Side-chain substitutions in a minibinder against a TF-B3 domain-containing protein

The target, a TF-B3 domain-containing protein from Saliceae, or possibly one domain of it: MEFELVNKKLTRTDIKSCLVYPTGNLRHFQMVQGQNPISLAARDPTGRVWEFKLCTRNRGRYWKPVIRGDWLKYVRKNGLKVNDSIILTKVEDAENGVSYNIRVEPNLELAIYSHFS

The starting binder, 82 residues long: SEAEVKRLTAQIWRLTEKNQPVLAYMIRLQKKAKKAEASGKDSKGIKKKIAKLKKEFFRDLAELRKLKRQLRQAKAELAAAQ

Backbone model:
């Protein structure tokens, strides 16, 4: 069974700092006190594994979960721009356990406008 | 339906994968054309190839917009039925 953890259009913050994680999708993780950050070994379509860290911090009443670790390396390697999208998924398989996948959905319309008129 | 969402998602993915290398190729051709022009060389053949690829690319981009609209609608209908 495959679950979308992130399917979003990237913002400037995502590109420059860390990937803002959708708070509602924290339900896909059992958040145990003291398990911060959560390691996510995500495989891309080339077979390369990226070590992401899902960080959830208690700074008062609200948490803003973000993905760090290899995230900025992933951004640079893939040349990600504002308004490209990424899809990060969790796969749960009774036989193979839990795995994670990440892929890019480039903004083809924006890219062609930036290079052609 | 859930089957409709899966079909549309697969179509969008296939069309996106098709066009990523096409865009990269067009960008390389444009750089080649600009280099030829800077050297006073003919670039008409390169520009004709770019124009053909652009026509096909924009056709596929219009199809992607259509598929994404359909996918948003199918997802909304599925969510409302649940």
């Amino acid at each position: 069974m495959e679950f979308e953890l992130v399917n979003k259009k990237l913002t400037r913050t995502d590109i420059k700092s860390c990937l803002v994680y959708p708070t509602g999708n924290l339900r896909h993780f059992q958040m145990v006190q003291g398990q911060n950050p959560i390691s996510l070994a995500a495989r891309d379509p080339t077979g390369r594994v990226w070590e992401f860290k899902l960080c959830t911090r208690n700074r008062g009443r609200y948490w803003k979960p973000v993905i760090r670790g290899d995230w900025l390396k992933y951004v640079r390697k893939n040349g990600l721009k504002v308004n490209d999208s990424i899809i990060l998924t969790k796969v749960e398989d009774a036989e193979n356990g839990v795995s994670y996948n990440i892929r890019v959905e480039p903004n083809l319309e924006l890219a062609i406008y930036s290079h052609f008129s | 339906s859930e089957a409709e969402v899966k079909r549309l998602t697969a179509q969008i993915w296939r069309l996106t994968e098709k066009n990523q290398p096409v865009l990269a190729y067009m960008i390389r051709l444009q750089k080649k054309a600009k280099k030829a022009e800077a050297s006073g060389k003919d670039s008409k053949g390169i520009k004709k190839k770019i124009a053909k690829l652009k026509k096909e690319f924009f056709r596929d981009l219009a199809e992607l917009r259509k598929l994404k609209r359909q996918l948003r609608q199918a997802k909304a209908e599925l969510a409302a039925a649940q």

The site centres on a target helix bearing hydrophobic Leu108, Ile112 and Phe116 alongside Glu109 and His115. Just before it in the target chain come Arg103 and Glu105, on a strand, and Pro106, in a loop. The binder lays two helices across this surface. All structures here are models, and all binding outcomes are computed from them rather than measured. Residues below belong to the binder unless assigned to the target.

Step 1. Helix 2 receives tyrosine in place of Phe57 and arginine in place of both Leu64 and Lys75. Phe57 rests against target Leu108 and Ile112, while Leu64 and Lys75 graze target Leu108 and Glu4, respectively. In predicted binding, the advantage goes heavily to the running best, here the starting design. The variant cannot be placed reliably. Added polarity near the hydrophobic patch may be responsible, but no substitution is isolated.

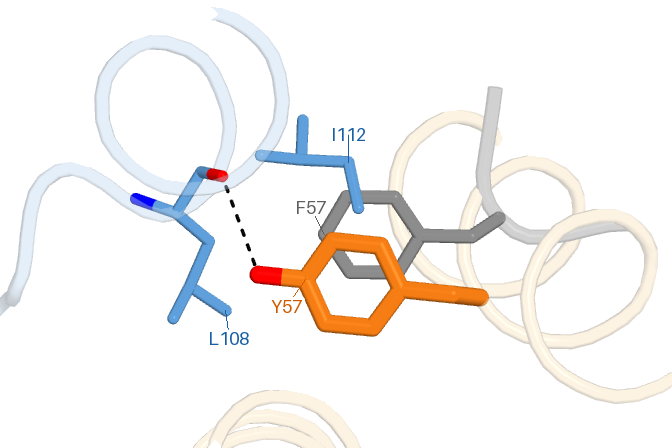
Tyrosine (orange) in place of Phe57 (gray), with target Leu108 and Ile112 (blue). These views use one predicted model apiece and draw its polar contacts as dashes; some don't hold up in repeat predictions, and the text doesn't count them.

Step 2. This variant has isoleucine in place of Leu23, on helix 1, and tyrosine in place of both Phe57 and Leu61, on helix 2. Together the old residues cover target Leu108, Glu109 and Ile112. With these substitutions, predicted affinity falls sharply, and no dependable binding arrangement emerges. Tyr57, shared with step 1, is a suspect, though an unproven one.

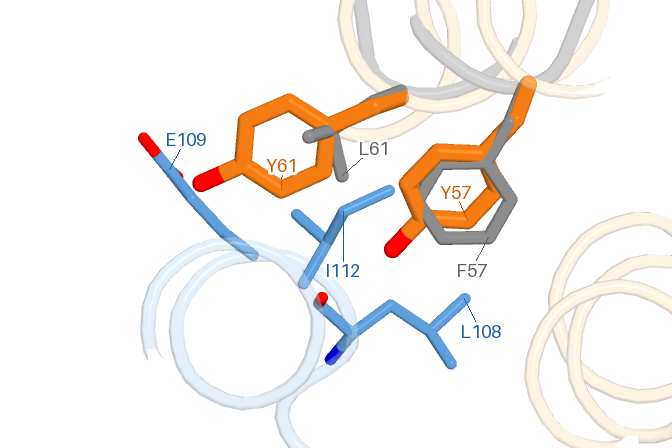
Tyrosines in place of Phe57 and Leu61, overlaid on the earlier pose, with target Leu108, Glu109 and Ile112.

Step 3. Consider alanine in place of Leu23, which lies against target Ile112. Relative to the running best, predicted affinity is lowered. Alanine still reaches that residue, but Gln30 loses its hydrogen bond to the backbone of target His115. A methyl group probably fills the space too poorly to keep helix 1 well seated.

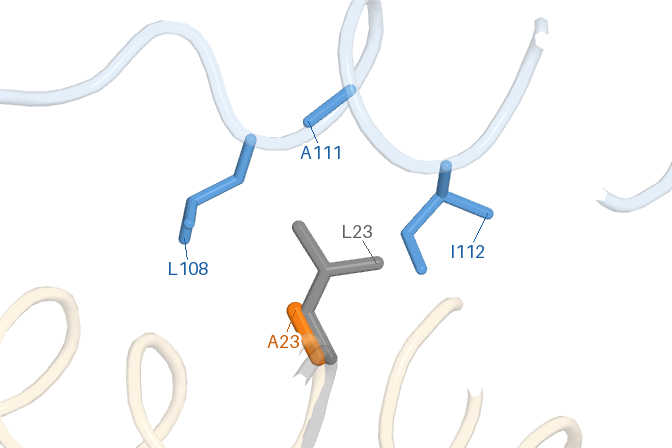
Alanine in place of Leu23, with target Leu108, Ala111 and Ile112.

Step 4. Binding is examined with tyrosine in place of Trp13, a helix 1 residue leaning on target Arg103, and the result is a predicted gain. Tyrosine keeps that contact, and Thr16 now meets target Leu108. The smaller ring may let the helix settle closer. This variant becomes the running best.

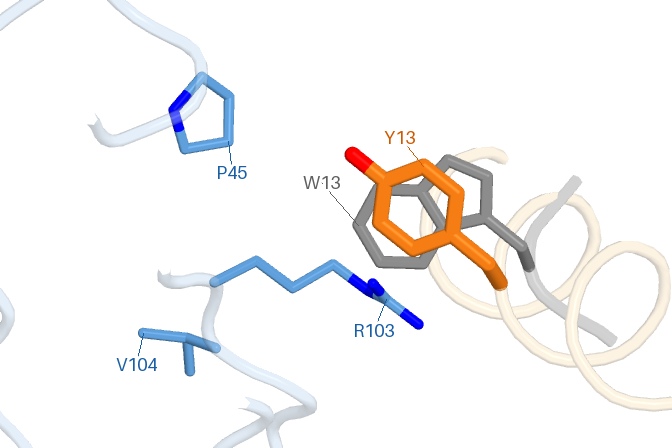
Tyrosine in place of Trp13, with target Pro45, Arg103 and Val104.

Step 5. Serine in place of Asp42 alters a loop position with no lasting target contact. Against the running best, predicted binding is a tie. Serine is equally uninvolved, which probably explains why the charge matters little. Asp42 stays.

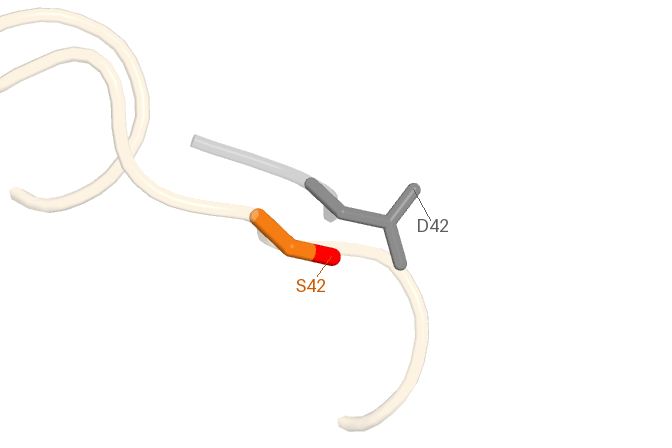
Serine in place of Asp42, with no target residue near enough to draw.

Step 6. Leu61 sits against target Leu108 and Glu109. With phenylalanine in place of Leu61, modelled affinity falls steeply, and the binder has no well-defined position. The rigid ring probably does not fit, which would also be consistent with the tyrosine variant of step 2.

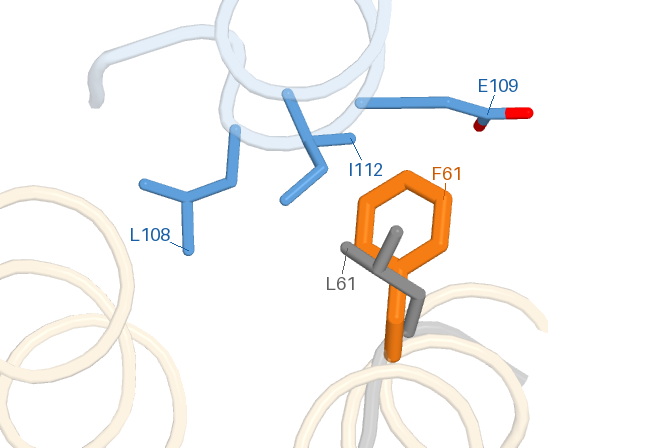
Phenylalanine in place of Leu61, overlaid on the earlier pose, with target Leu108, Glu109 and Ile112.

Step 7. Consider arginine in place of Glu2, lysine in place of Gln30 and histidine in place of Lys68. On helix 1, Glu2 has no regular partner, while Gln30 bonds to the backbone of target His115 and touches target Phe116. On helix 2, Lys68 forms a salt bridge with target Glu105. Predicted affinity is raised, and all three substitutions enter the running best. Arg2 brushes target Met1, Lys30 preserves the glutamine's contacts, and His68 hydrogen-bonds to target Glu105. These contacts do not reveal the source of the gain.

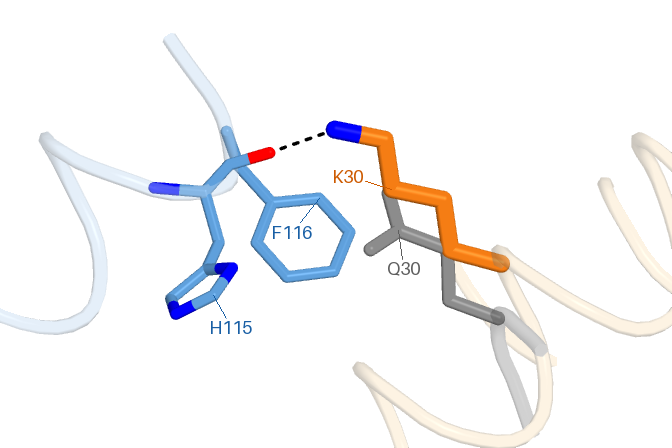
Lysine in place of Gln30, with target His115 and Phe116.

Step 8. The substitutions are methionine in place of Arg2, isoleucine in place of Leu61 and glutamate in place of Lys75. Arg2 skims target Met1, Leu61 meets target Leu108 and Glu109, and Lys75 by now forms a salt bridge with target Glu4. The result for binding is a large predicted loss, with no trustworthy placement. Isoleucine branches near the backbone and may fit badly, and Glu75 may repel target Glu4.

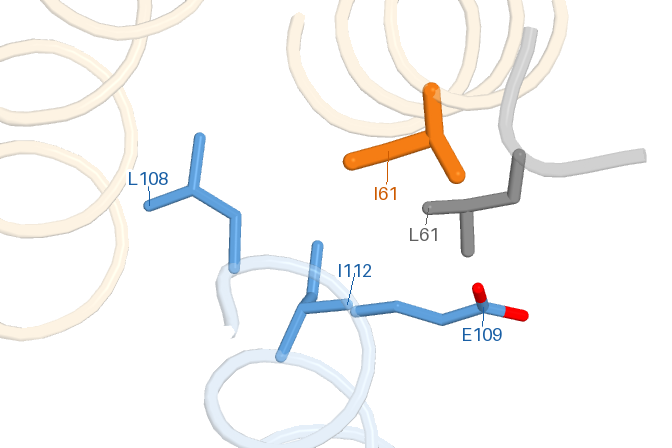
Isoleucine in place of Leu61, with target Leu108, Glu109 and Ile112.

Step 9. Methionine in place of Arg2, which lightly touches target Met1, is now tested alone. Against the running best, computed binding is a tie, and Arg2 stays. Methionine makes no persistent contact, so the loss in step 8 probably arises at position 61, position 75 or both.

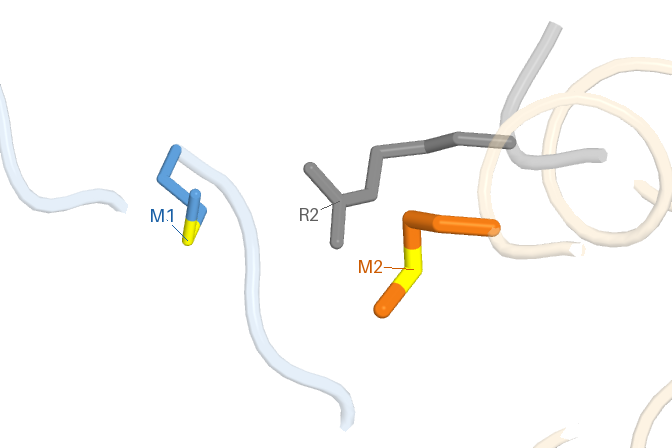
Methionine in place of Arg2, with target Met1.

Step 10. On helix 1, Gln20 rests on target Pro106. With valine in place of Gln20, predicted affinity rises, and the substitution is carried forward. Valine only grazes target Pro106 and Leu108, so closer packing is not the evident cause. A small nonpolar group may suit this hydrophobic edge better than an amide that prefers water.

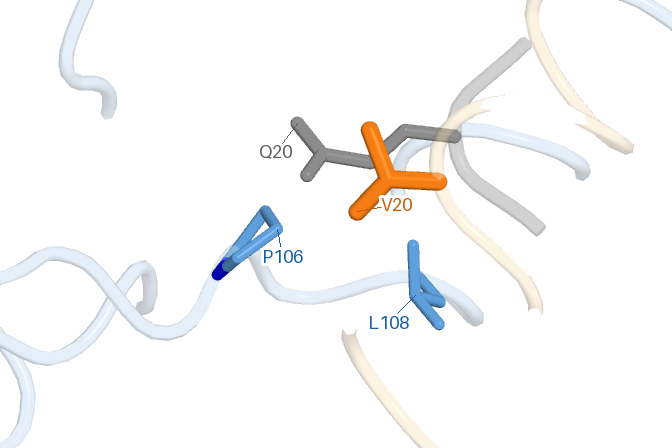
Valine in place of Gln20, with target Pro106 and Leu108.

Step 11. Consider isoleucine in place of neighbouring Asn19, which just reaches target Leu108. Relative to the running best, expected affinity is greatly lowered. Ile19 presses on that leucine, and Tyr13 and Ile27 gain contacts with target Pro45 and Phe116, respectively. However, Lys54 leaves target Phe116, and His68 loses its bond to target Glu105. New packing along helix 1 may tilt helix 2 away.

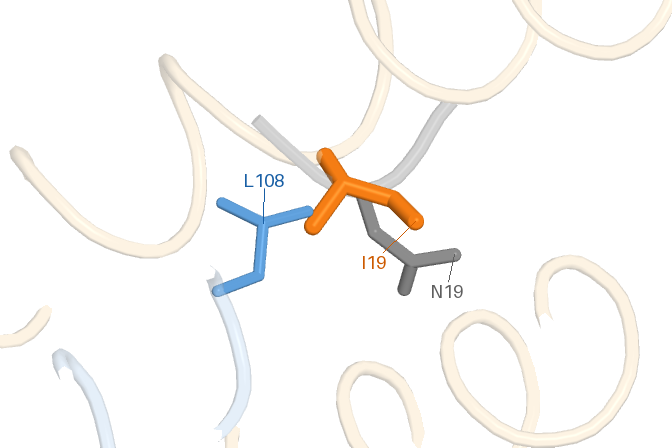
Isoleucine in place of Asn19, with target Leu108.

Step 12. Binding is examined with serine in place of Thr9, a helix 1 residue in glancing contact with target Arg103, and the prediction is parity with the running best. Serine gives up the contact, which apparently contributes little. Thr9 is retained.

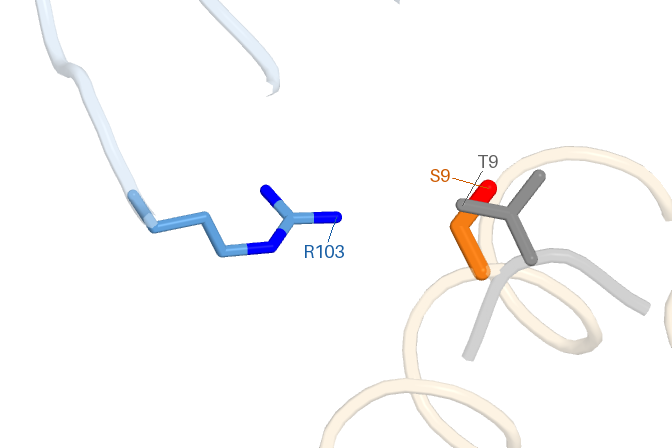
Serine in place of Thr9, with target Arg103.

Step 13. This variant combines aspartate in place of Ala10, on helix 1, with methionine in place of Lys54 and glycine in place of Glu56, on helix 2. Of the old residues only Lys54 engages the target, at Phe116. Predicted binding is a tie, so none is kept. Asp10 and Lys6 form salt bridges with target Arg103 and Glu2, Met54 lies against target Ile112 and Phe116, and Thr16 meets target Leu108. Meanwhile Ile50 loses target Phe116. That loss, or glycine's tendency to loosen a helix, may offset the new contacts.

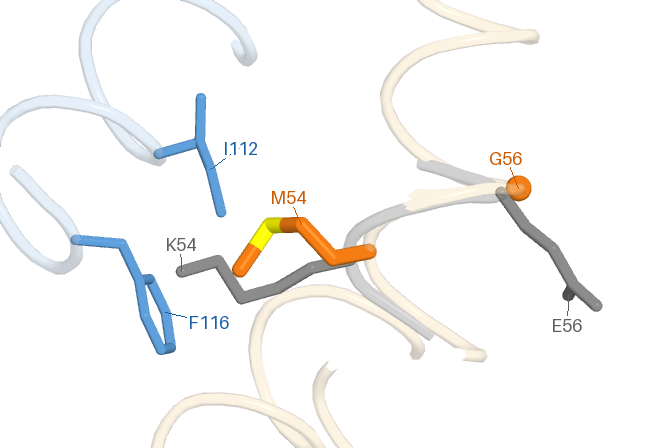
Methionine in place of Lys54 and glycine in place of Glu56, with target Ile112 and Phe116.

Step 14. His68 hydrogen-bonds to target Glu105. With tyrosine in place of His68, computed affinity falls a long way. Tyrosine bonds to the same glutamate, so the contacts leave the loss unexplained. Its greater length may distort the fit.

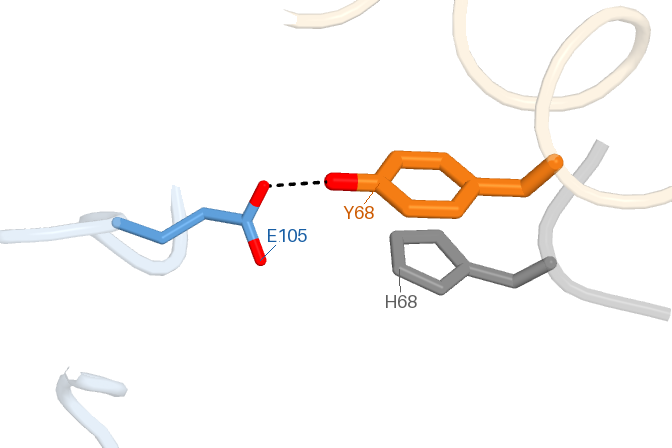
Tyrosine in place of His68, with target Glu105.

Step 15. Consider arginine in place of His68, the same partner of target Glu105. Relative to the running best, predicted affinity is lowered, although arginine forms a salt bridge. Lysine, tyrosine and arginine all reach farther than histidine, which suggests that compactness matters more here than charge.

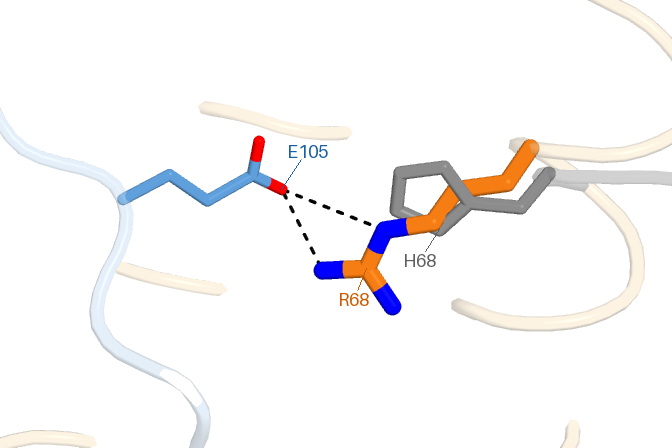
Arginine in place of His68, with target Glu105.

Step 16. Binding is examined with arginine in place of Lys6, a helix 1 residue without a stable target partner, and the result is predicted parity. Arginine likewise finds none, so exchanging these positive side chains presumably changes little. Lys6 remains.

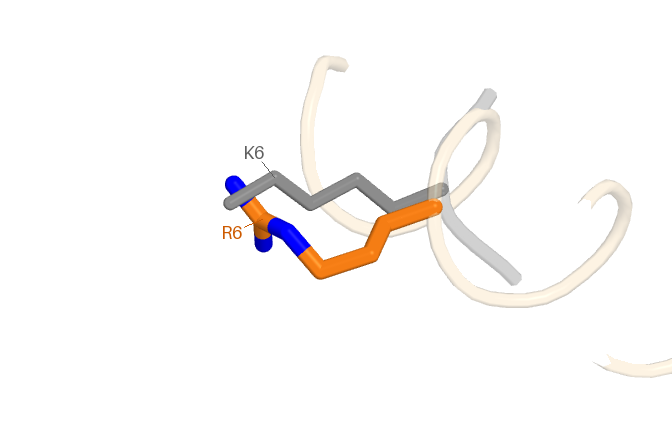
Arginine in place of Lys6, with no target residue near enough to draw.

Step 17. Tyrosine in place of Lys75 changes the residue that forms a salt bridge with target Glu4. In modelled binding, the running best has a large advantage. Tyrosine lies against the glutamate, and Ile27 gains target Phe116, but neither seems to compensate for the charge pair. This reading also fits the glutamate variant of step 8. Arginine keeps the charge in step 1, but other substitutions obscure its effect.

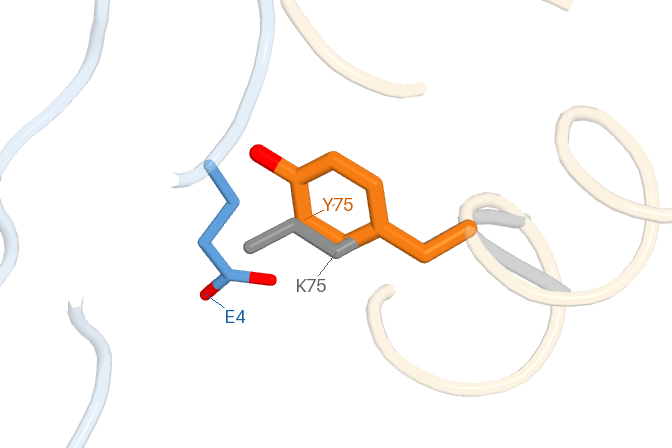
Tyrosine in place of Lys75, with target Glu4 and the old binder overlaid on the new pose.

Step 18. Phe57 spans target Leu108 and Ile112. With isoleucine in place of Phe57, predicted affinity falls. Ile57 holds only target Ile112, although Leu23 and Ile27 pick up target Phe116 and Leu61 reaches target Ile112. The position seems to prefer a broad ring and, judging tentatively from steps 1 and 2, one without a hydroxyl.

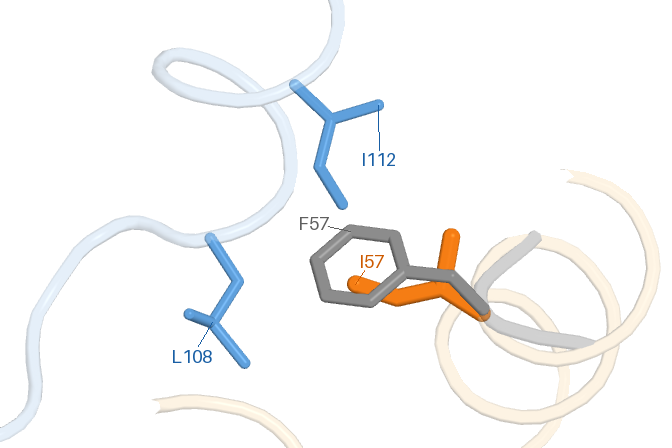
Isoleucine in place of Phe57, with target Leu108 and Ile112.

Step 19. Consider proline in place of Leu64, which brushes target Leu108 from helix 2. Relative to the running best, expected affinity is greatly lowered, and no reliable complex emerges. Proline lacks the backbone hydrogen needed for helical bonding and probably disrupts the segment carrying Leu61, Arg65 and His68.

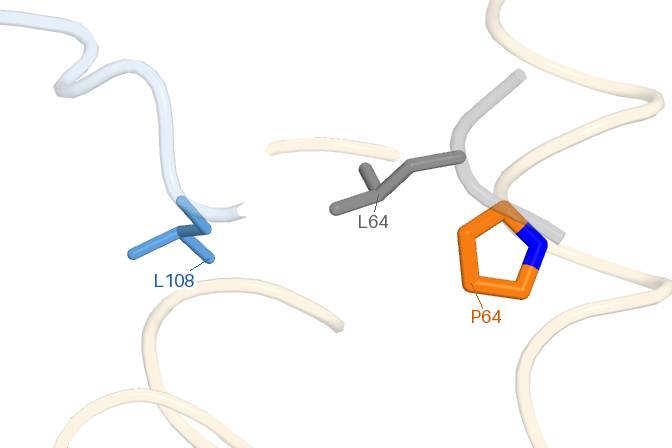
Proline in place of Leu64, overlaid on the earlier pose, with target Leu108.

The best design overall is that of step 10, which is predicted to bind far better than the start. It carries Tyr13 from step 4, Arg2, Lys30 and His68 from step 7, and Val20.

Its sequence: SRAEVKRLTAQIYRLTEKNVPVLAYMIRLKKKAKKAEASGKDSKGIKKKIAKLKKEFFRDLAELRKLHRQLRQAKAELAAAQ

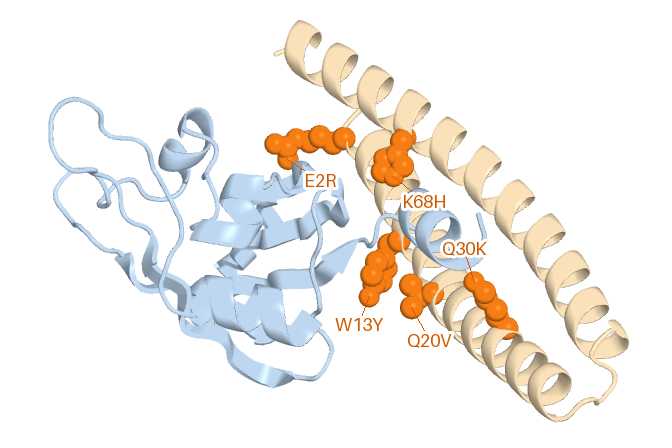
The final complex, with the target pale blue, the binder pale orange and side chains that differ from the start as orange spheres.

The predictions favor a closely fitted nonpolar surface against the target helix. They prefer leucine at 23 against target Ala111 and Ile112, phenylalanine at 57 across target Leu108 and Ile112, and leucine at 61 against target Leu108 and Glu109. Thr16, Met26, Ile27, Ile50, Lys54 and Phe58 extend the packing, and Lys30 touches target Phe116 while bonding to the backbone of target His115, though none of these is tested alone.

Around this core, the predictions favor tyrosine at 13 beside target Arg103, a small nonpolar residue at 20, a compact hydrogen-bonding histidine at 68 for target Glu105, and positively charged lysine at 75 for target Glu4. Arg65, never varied, pairs with target Glu109. Positions 2, 6, 9 and 42 tolerate the single substitutions tried. The changes to avoid are shrinking Leu23, removing the ring at 57, adding a ring at 61, placing isoleucine at 19, lengthening the side chain at 68, giving up the positive charge at 75, and interrupting helix 2 with proline.